# Side-chain swaps in a minibinder for ribosomal protein bS6

A lone tryptophan sits on a β-strand of bS6, a small ribosomal subunit protein from Bacillota, in a site that mixes hydrophobic and charged side chains. A 63-residue helical minibinder is modelled against this surface. Every structure and every effect on binding described here comes from computation, not from experiment.

Target: MAEVKHSYETVFIVSMNQGEEGIAALVTKFKDLIAAHGTVESVDEWGKRRLAYPIAKQAEGYYTLINFQSNPEFTAELDRIYKITDGILRSLIIKKDERKLKPQKAEEKAPAAEAAQASEEAPEAAE

Starting binder: SNYYYYFNEEEREEIDRAIEIVNNFMEILSRSTLERALRVLKRYARYSSVVERYYRKLERYLQ

Here is the predicted structure of the unmutated complex.
Amino acid sequence: MAEVKHSYETVFIVSMNQGEEGIAALVTKFKDLIAAHGTVESVDEWGKRRLAYPIAKQAEGYYTLINFQSNPEFTAELDRIYKITDGILRSLIIKKDERKLKPQKAEEKAPAAEAAQASEEAPEAAE
Amino acid sequence: SNYYYYFNEEEREEIDRAIEIVNNFMEILSRSTLERALRVLKRYARYSSVVERYYRKLERYLQ
Repeated sequence: MAEVKHSYETVFIVSMNQGEEGIAALVTKFKDLIAAHGTVESVDEWGKRRLAYPIAKQAEGYYTLINFQSNPEFTAELDRIYKITDGILRSLIIKKDERKLKPQKAEEKAPAAEAAQASEEAPEAAE
Repeated sequence: SNYYYYFNEEEREEIDRAIEIVNNFMEILSRSTLERALRVLKRYARYSSVVERYYRKLERYLQ
């Protein structure tokens, strides 16, 4: 019986204060975590980049993008682990567009339903 | 930010995610994700000048 799987992209920023070995360890940690619970489609290490604004008084961070497939329950766990892992400055998990699913109506105007379906995404800070 | 007083919780979460994308991940996330975020910002831009500014920034990036 085939598992229900969805495609996701996740991006996270590692603090430069982790050092070269610490950064590599965190990238490997999340790559392996995702591979244990789904299928890694790609890993794009964008590396050190200037932040759009300082985070924790840091002007740069190490950016990694991973495309993967997994069941939806794993994305909640991934989000939780991001948030308790020292050295992760920012993270997002995005469910990719799956037009082949059967939308009952044009879902683009039902953001509450789409947000509920992707509830594993972290709440955003108020600004 | 006064858009929190104008929108319900689900709308705020959707807007906040779109803003986070523009602020931190615009150059990295897929075009389809950016276009979805643009639709969200466009939908709510007339209710908030903050949302409108993010909408225009992302719109320019995607042209």

Each mutant carries several swaps in the binder and is compared with the working design, the best so far, which is initially the starting binder.

## Arg17Trp and Arg36His

This pair is expected to reduce affinity. Arg17, in the first helix, only grazes the target's Ile94, whereas tryptophan spreads over its Val11, Ile13 and Leu92 in a different pose. In the second helix, His36 loses arginine's hydrogen bond to the target's Lys95 backbone. The bulky ring may displace the binder more than it anchors it.

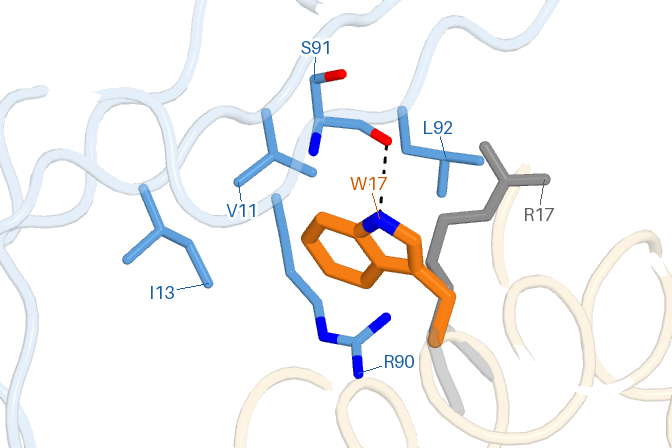
Arg17Trp near the target's Val11, Ile13 and Leu92, with the old side chain gray, the new one orange and target residues blue. Dashes in these pictures mark polar contacts in a single prediction; only those that persist from model to model count as bonds in the text.

## Arg17Met and Phe25Met

With these two methionines, computed binding goes down. Phe25, in the binder's loop between the first two helices, normally covers the target's Val11, Ile13, Tyr63 and Leu92. Flexible methionine may fill that patch less well than a flat ring, though the mutant has no reliable pose to inspect.

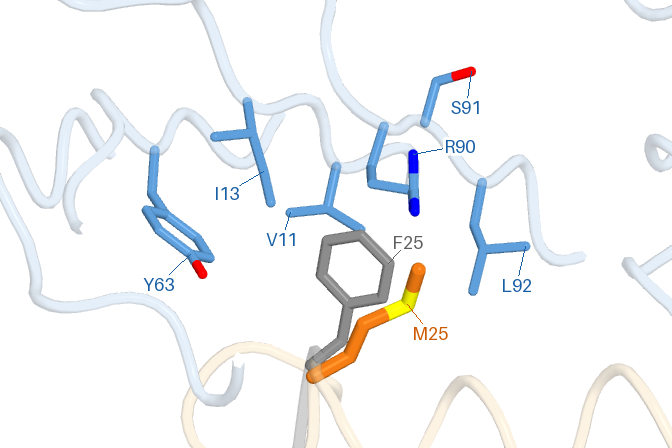
Phe25Met beside the target's Val11, Ile13, Tyr63 and Leu92.

## Glu14Met and Phe25Val

The mutant comes out behind in the prediction, and its placement is uncertain. The binder's Glu14 has no stable partner, so suspicion falls on valine, which is probably too short to span the patch under Phe25.

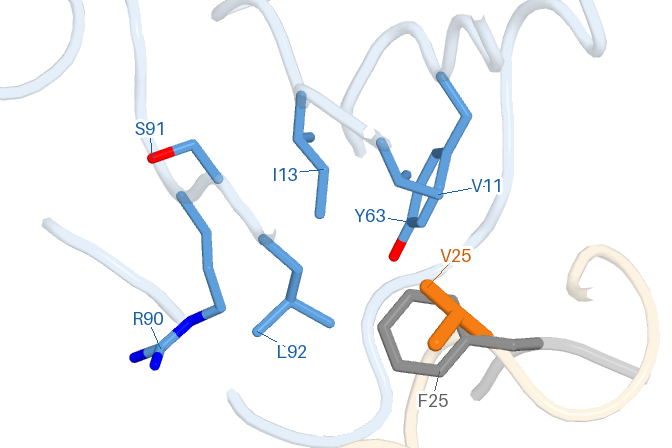
Phe25Val with the target's Val11, Ile13, Tyr63 and Leu92.

## Glu14Asp, Asp16Tyr, Glu20Asp and Ile21Leu

Computed binding falls sharply, leaving no dependable pose. In the binder's first helix, Glu20 forms a salt bridge with the target's Arg90, and Ile21 rests on its Leu92. A shorter acid and a differently branched neighbour could disturb both. Positions 14 and 16 have no lasting contacts to lose.

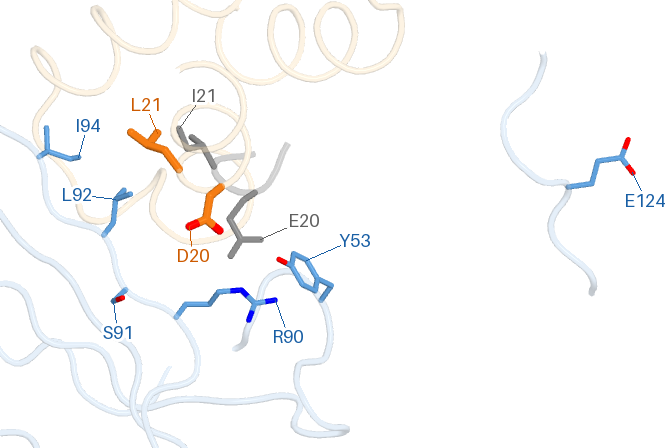
Glu20Asp and Ile21Leu near the target's Arg90 and Leu92.

## Asn23Leu and Arg36Asn

Together, these swaps are expected to enhance affinity, and the mutant becomes the working design. The pose shifts, and Leu23, like the asparagine before it, lies against the target's Tyr53. A nonpolar side chain plausibly suits that ring better. Asn36 gives up the hydrogen bond to the target's Lys95, apparently an affordable loss.

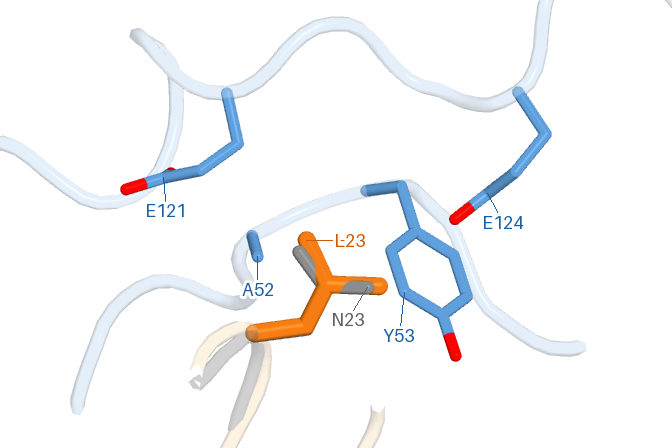
Asn23Leu beside the target's Ala52 and Tyr53.

## Leu29Arg and Thr33Val

Here the prediction puts the mutant far behind, without a trustworthy pose. The binder's Leu29 sits against the target's Glu9 and Val11, and Thr33 hydrogen-bonds to that glutamate. Valine lacks the necessary hydroxyl, while arginine brings charge to a partly hydrophobic spot. Either could be costly.

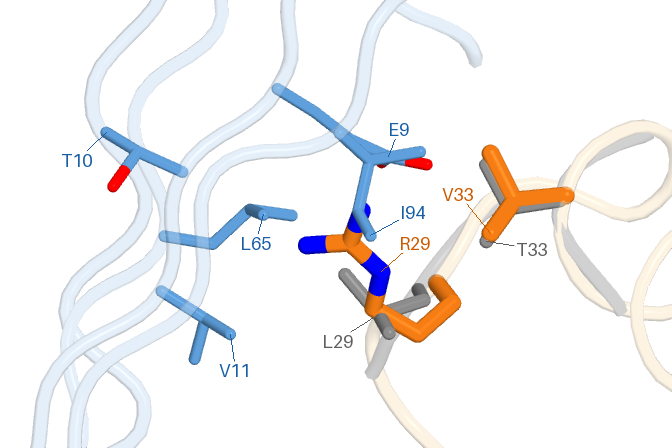
Leu29Arg and Thr33Val near the target's Glu9, Val11 and Ile94.

## Phe25Asn, Ile28Asn, Ser32Lys and Val51Ala

This combination is expected to reduce affinity greatly, and no clear pose emerges. Ile28 extends the hydrophobic contact of the binder's Phe25 across the target's Trp46, Tyr63 and Leu65. Small polar amides are likely poor substitutes on such a surface. The other two positions have no regular target partners.

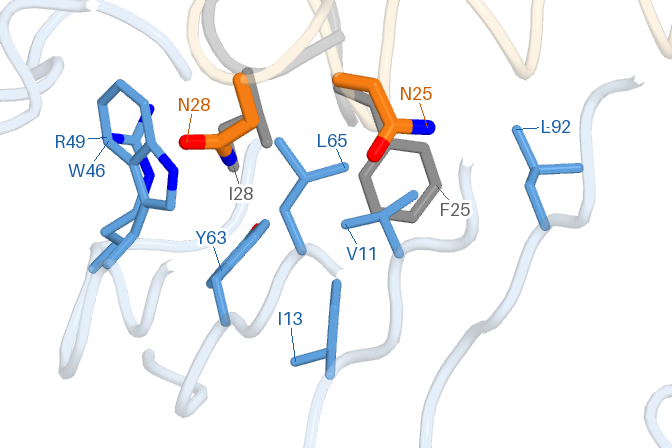
Phe25Asn and Ile28Asn with the target's Val11, Trp46, Tyr63 and Leu65.

## Glu20Leu and Arg31Ile

Computed binding goes down for this pair. Leu20 touches the target's Leu92 just as glutamate does in the working design, and position 31 stays out of contact. The pose shifts and even adds contacts elsewhere, so the contacts do not explain the decline.

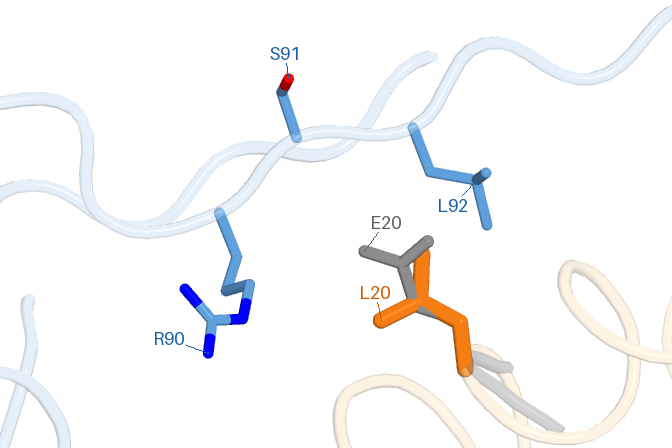
Glu20Leu beside the target's Arg90 and Leu92.

## Glu20Ile, Glu27Ser, Arg31Asp and Tyr54Arg

The mutant lands far behind in the prediction and cannot be placed with confidence. Serine removes the salt bridge between the binder's Glu27 and the target's Arg49, and Ile20 removes another acid from the interface. Lost charge pairing may contribute, as may effects of the other two swaps on the binder's fold.

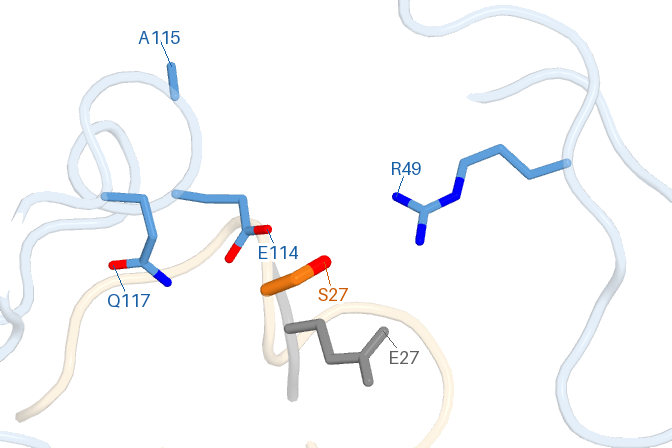
Glu27Ser near the target's Arg49.

## Arg17Leu and Asn24Phe

Computed binding goes up sharply, making this the working design. Asn24 contacts only the target's Tyr53, partly through a hydrogen bond. Phe24 nestles among the target's Ile13, Leu51, Ala52, Tyr53 and Ile55, while its backbone hydrogen-bonds to Tyr63. Leu17 keeps arginine's contact with the target's Leu92 and adds Ile94.

As the pose shifts, the binder's Glu20 pairs with the target's Arg90 again. Filling the hydrophobic pocket with a ring is the likeliest source of the gain, although neither swap is tried alone.

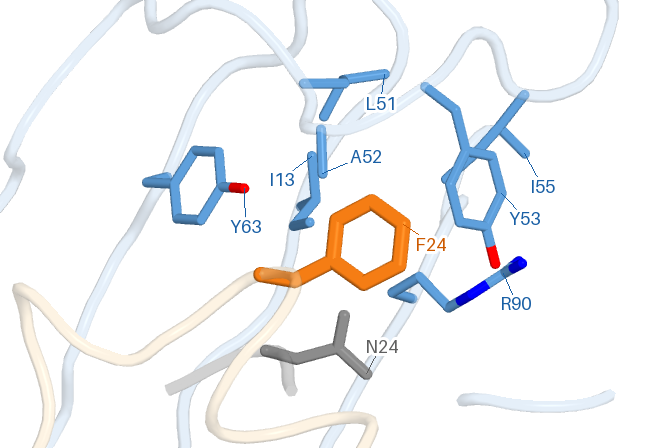
Asn24Phe among the target's Ile13, Leu51, Ala52, Tyr53 and Ile55.

## Asn8Ser, Glu14Ala, Asn36Arg and Tyr47Trp

These swaps come out ahead in the prediction, and all are carried forward. Where Asn36 has no steady partner, the restored arginine hydrogen-bonds to the backbone of the target's Lys95, Glu98 and Lys100 and leans on its Leu101. That long reach probably helps secure this stretch. Ala14 only brushes the same leucine, and positions 8 and 47 remain unengaged.

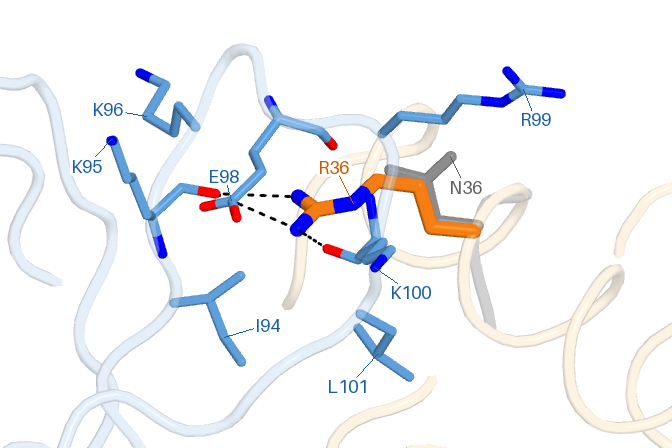
Asn36Arg alongside the target's Lys95, Glu98, Lys100 and Leu101.

## Phe24Tyr and Thr33Asn

A large reduction in affinity is expected from these swaps. In a different pose, Tyr24 hydrogen-bonds to the target's Tyr53 backbone but no longer packs against its Ile13, Ala52 or Tyr53. Asn33 preserves threonine's hydrogen bond to the target's Glu9, suggesting that the main problem is the hydroxyl added to the ring.

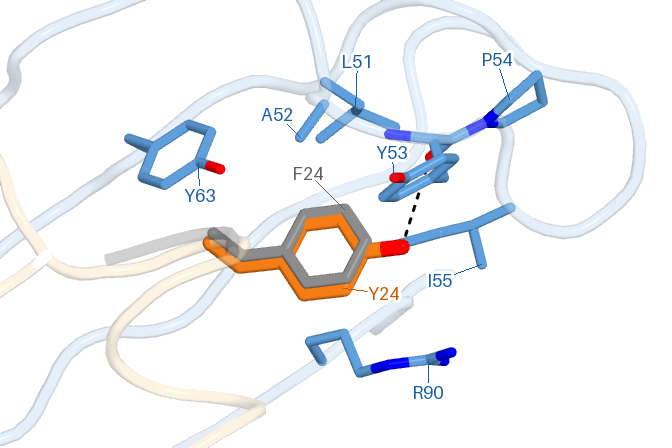
Phe24Tyr near the target's Leu51, Tyr53 and Ile55.

## Leu17Ile and Leu29Val

Computed binding drops steeply. Leu17 now contacts the target's Leu92, Ile94, Leu101, Lys102 and Pro103, but isoleucine merely skims Leu92. Val29 likewise barely reaches the target's Glu9 and Val11. Both replacements branch close to the backbone and seem to lack leucine's fit, so hydrophobicity alone appears insufficient.

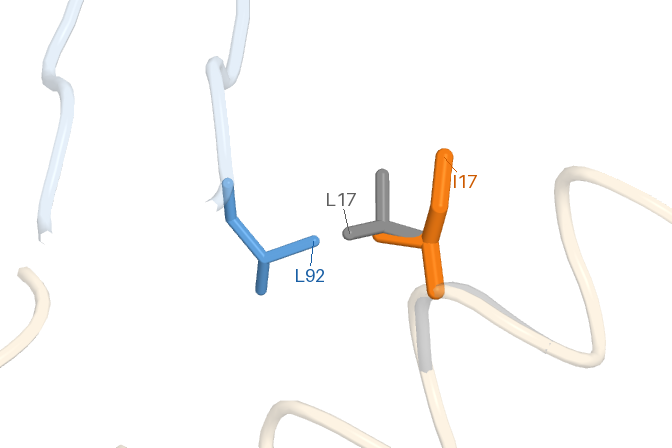
Leu17Ile beside the target's Leu92.

## Glu13Gln, Ala18Ser, Leu23Ala and Arg39Asp

In the prediction, this mutant trails by a wide margin. Neutral Gln13 loses glutamate's salt bridge to the target's Lys105, and little Ala23 hardly reaches its Ala52 and Tyr53. Positions 18 and 39 lose faint contacts, and the binder's Leu17 parts from the target's Leu101 through Pro103. These losses probably add up.

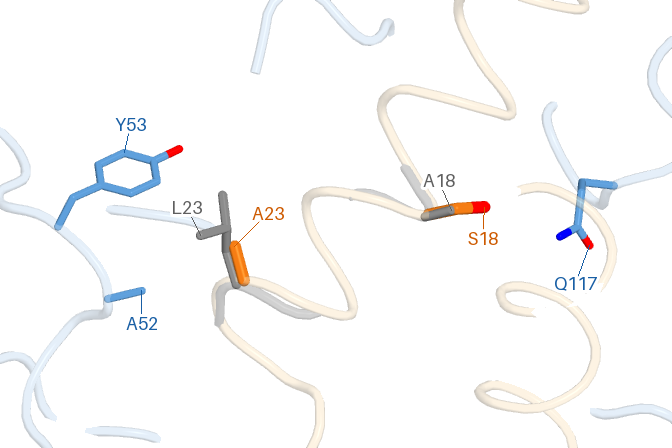
Leu23Ala and Ala18Ser, with the target's Ala52 and Tyr53.

## Ile28Leu and Leu29Met

The two loop swaps are expected to reduce affinity. Leu28 keeps the target's Trp46 and Tyr63 and gains Val11, but lets go of Arg49 and Leu65. Met29 retains leucine's partners, which points tentatively to the shape at position 28.

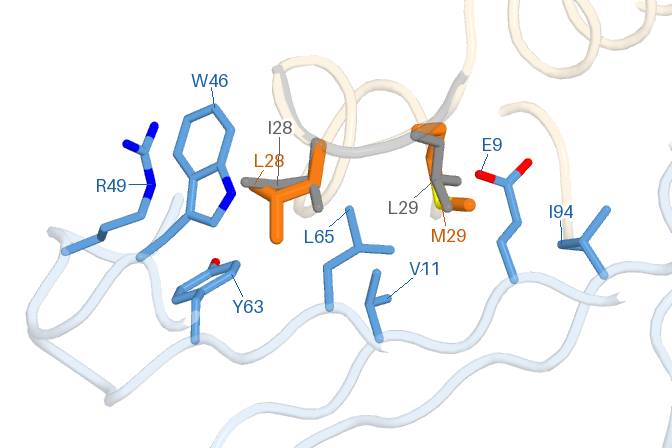
Ile28Leu and Leu29Met with the target's Val11, Trp46, Arg49 and Leu65.

## Glu20Asp, Phe25Gln, Arg39Ala and Val40Met

Computed binding goes down heavily, with no credible pose. Gln25 puts a polar amide where the ring covers a hydrophobic patch, and Asp20 may fall short of the target's Arg90. Met40 also alters a contact with the target's Leu101, while Arg39 has little contact to lose.

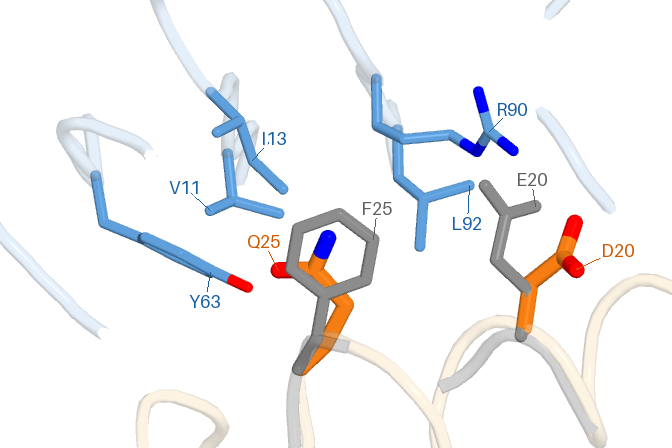
Phe25Gln and Glu20Asp near the target's Ile13, Tyr63 and Arg90.

## What the predictions favor

The best design carries Asn8Ser, Glu14Ala, Arg17Leu, Asn23Leu, Asn24Phe and Tyr47Trp, with position 36 back at arginine. It has a confidently modelled interface and comes out far ahead of the start in predicted binding.

Final binder: SNYYYYFSEEEREAIDLAIEIVLFFMEILSRSTLERALRVLKRYARWSSVVERYYRKLERYLQ

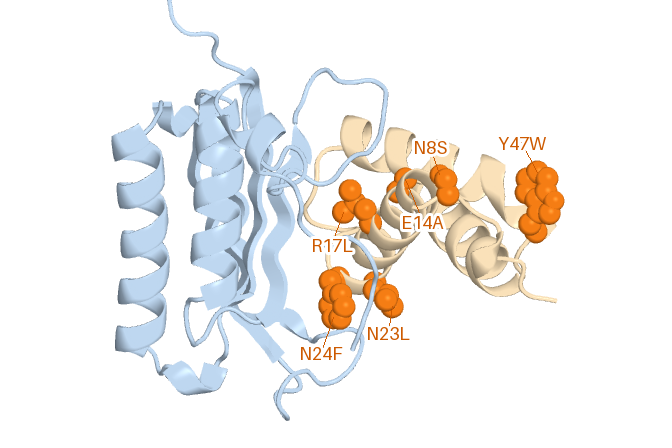
The whole final complex, with the target pale blue, the binder pale orange and side chains that differ from the start as orange spheres.

Because swaps come in groups, preferences at single positions are inferences. The predictions favor a hydrophobic center on the binder: Phe24 in the pocket by the target's Leu51 and Ile55, Phe25 over its Val11 and Ile13, and Ile28 against its Trp46. Leucines at binder positions 17, 23 and 29 extend this surface.

Around that center, the favored binder offers glutamates at 13, 20 and 27 to the target's Lys105, Arg90 and Arg49, respectively. Its Ser30 and Thr33 hydrogen-bond to the target's Glu9, and its Arg36 reaches the target's backbone from Lys95 onward. The predictions argue against polar or smaller replacements in the center, shortening or removing those acids, and assuming that similar side chains, such as leucine and isoleucine or phenylalanine and tyrosine, are interchangeable.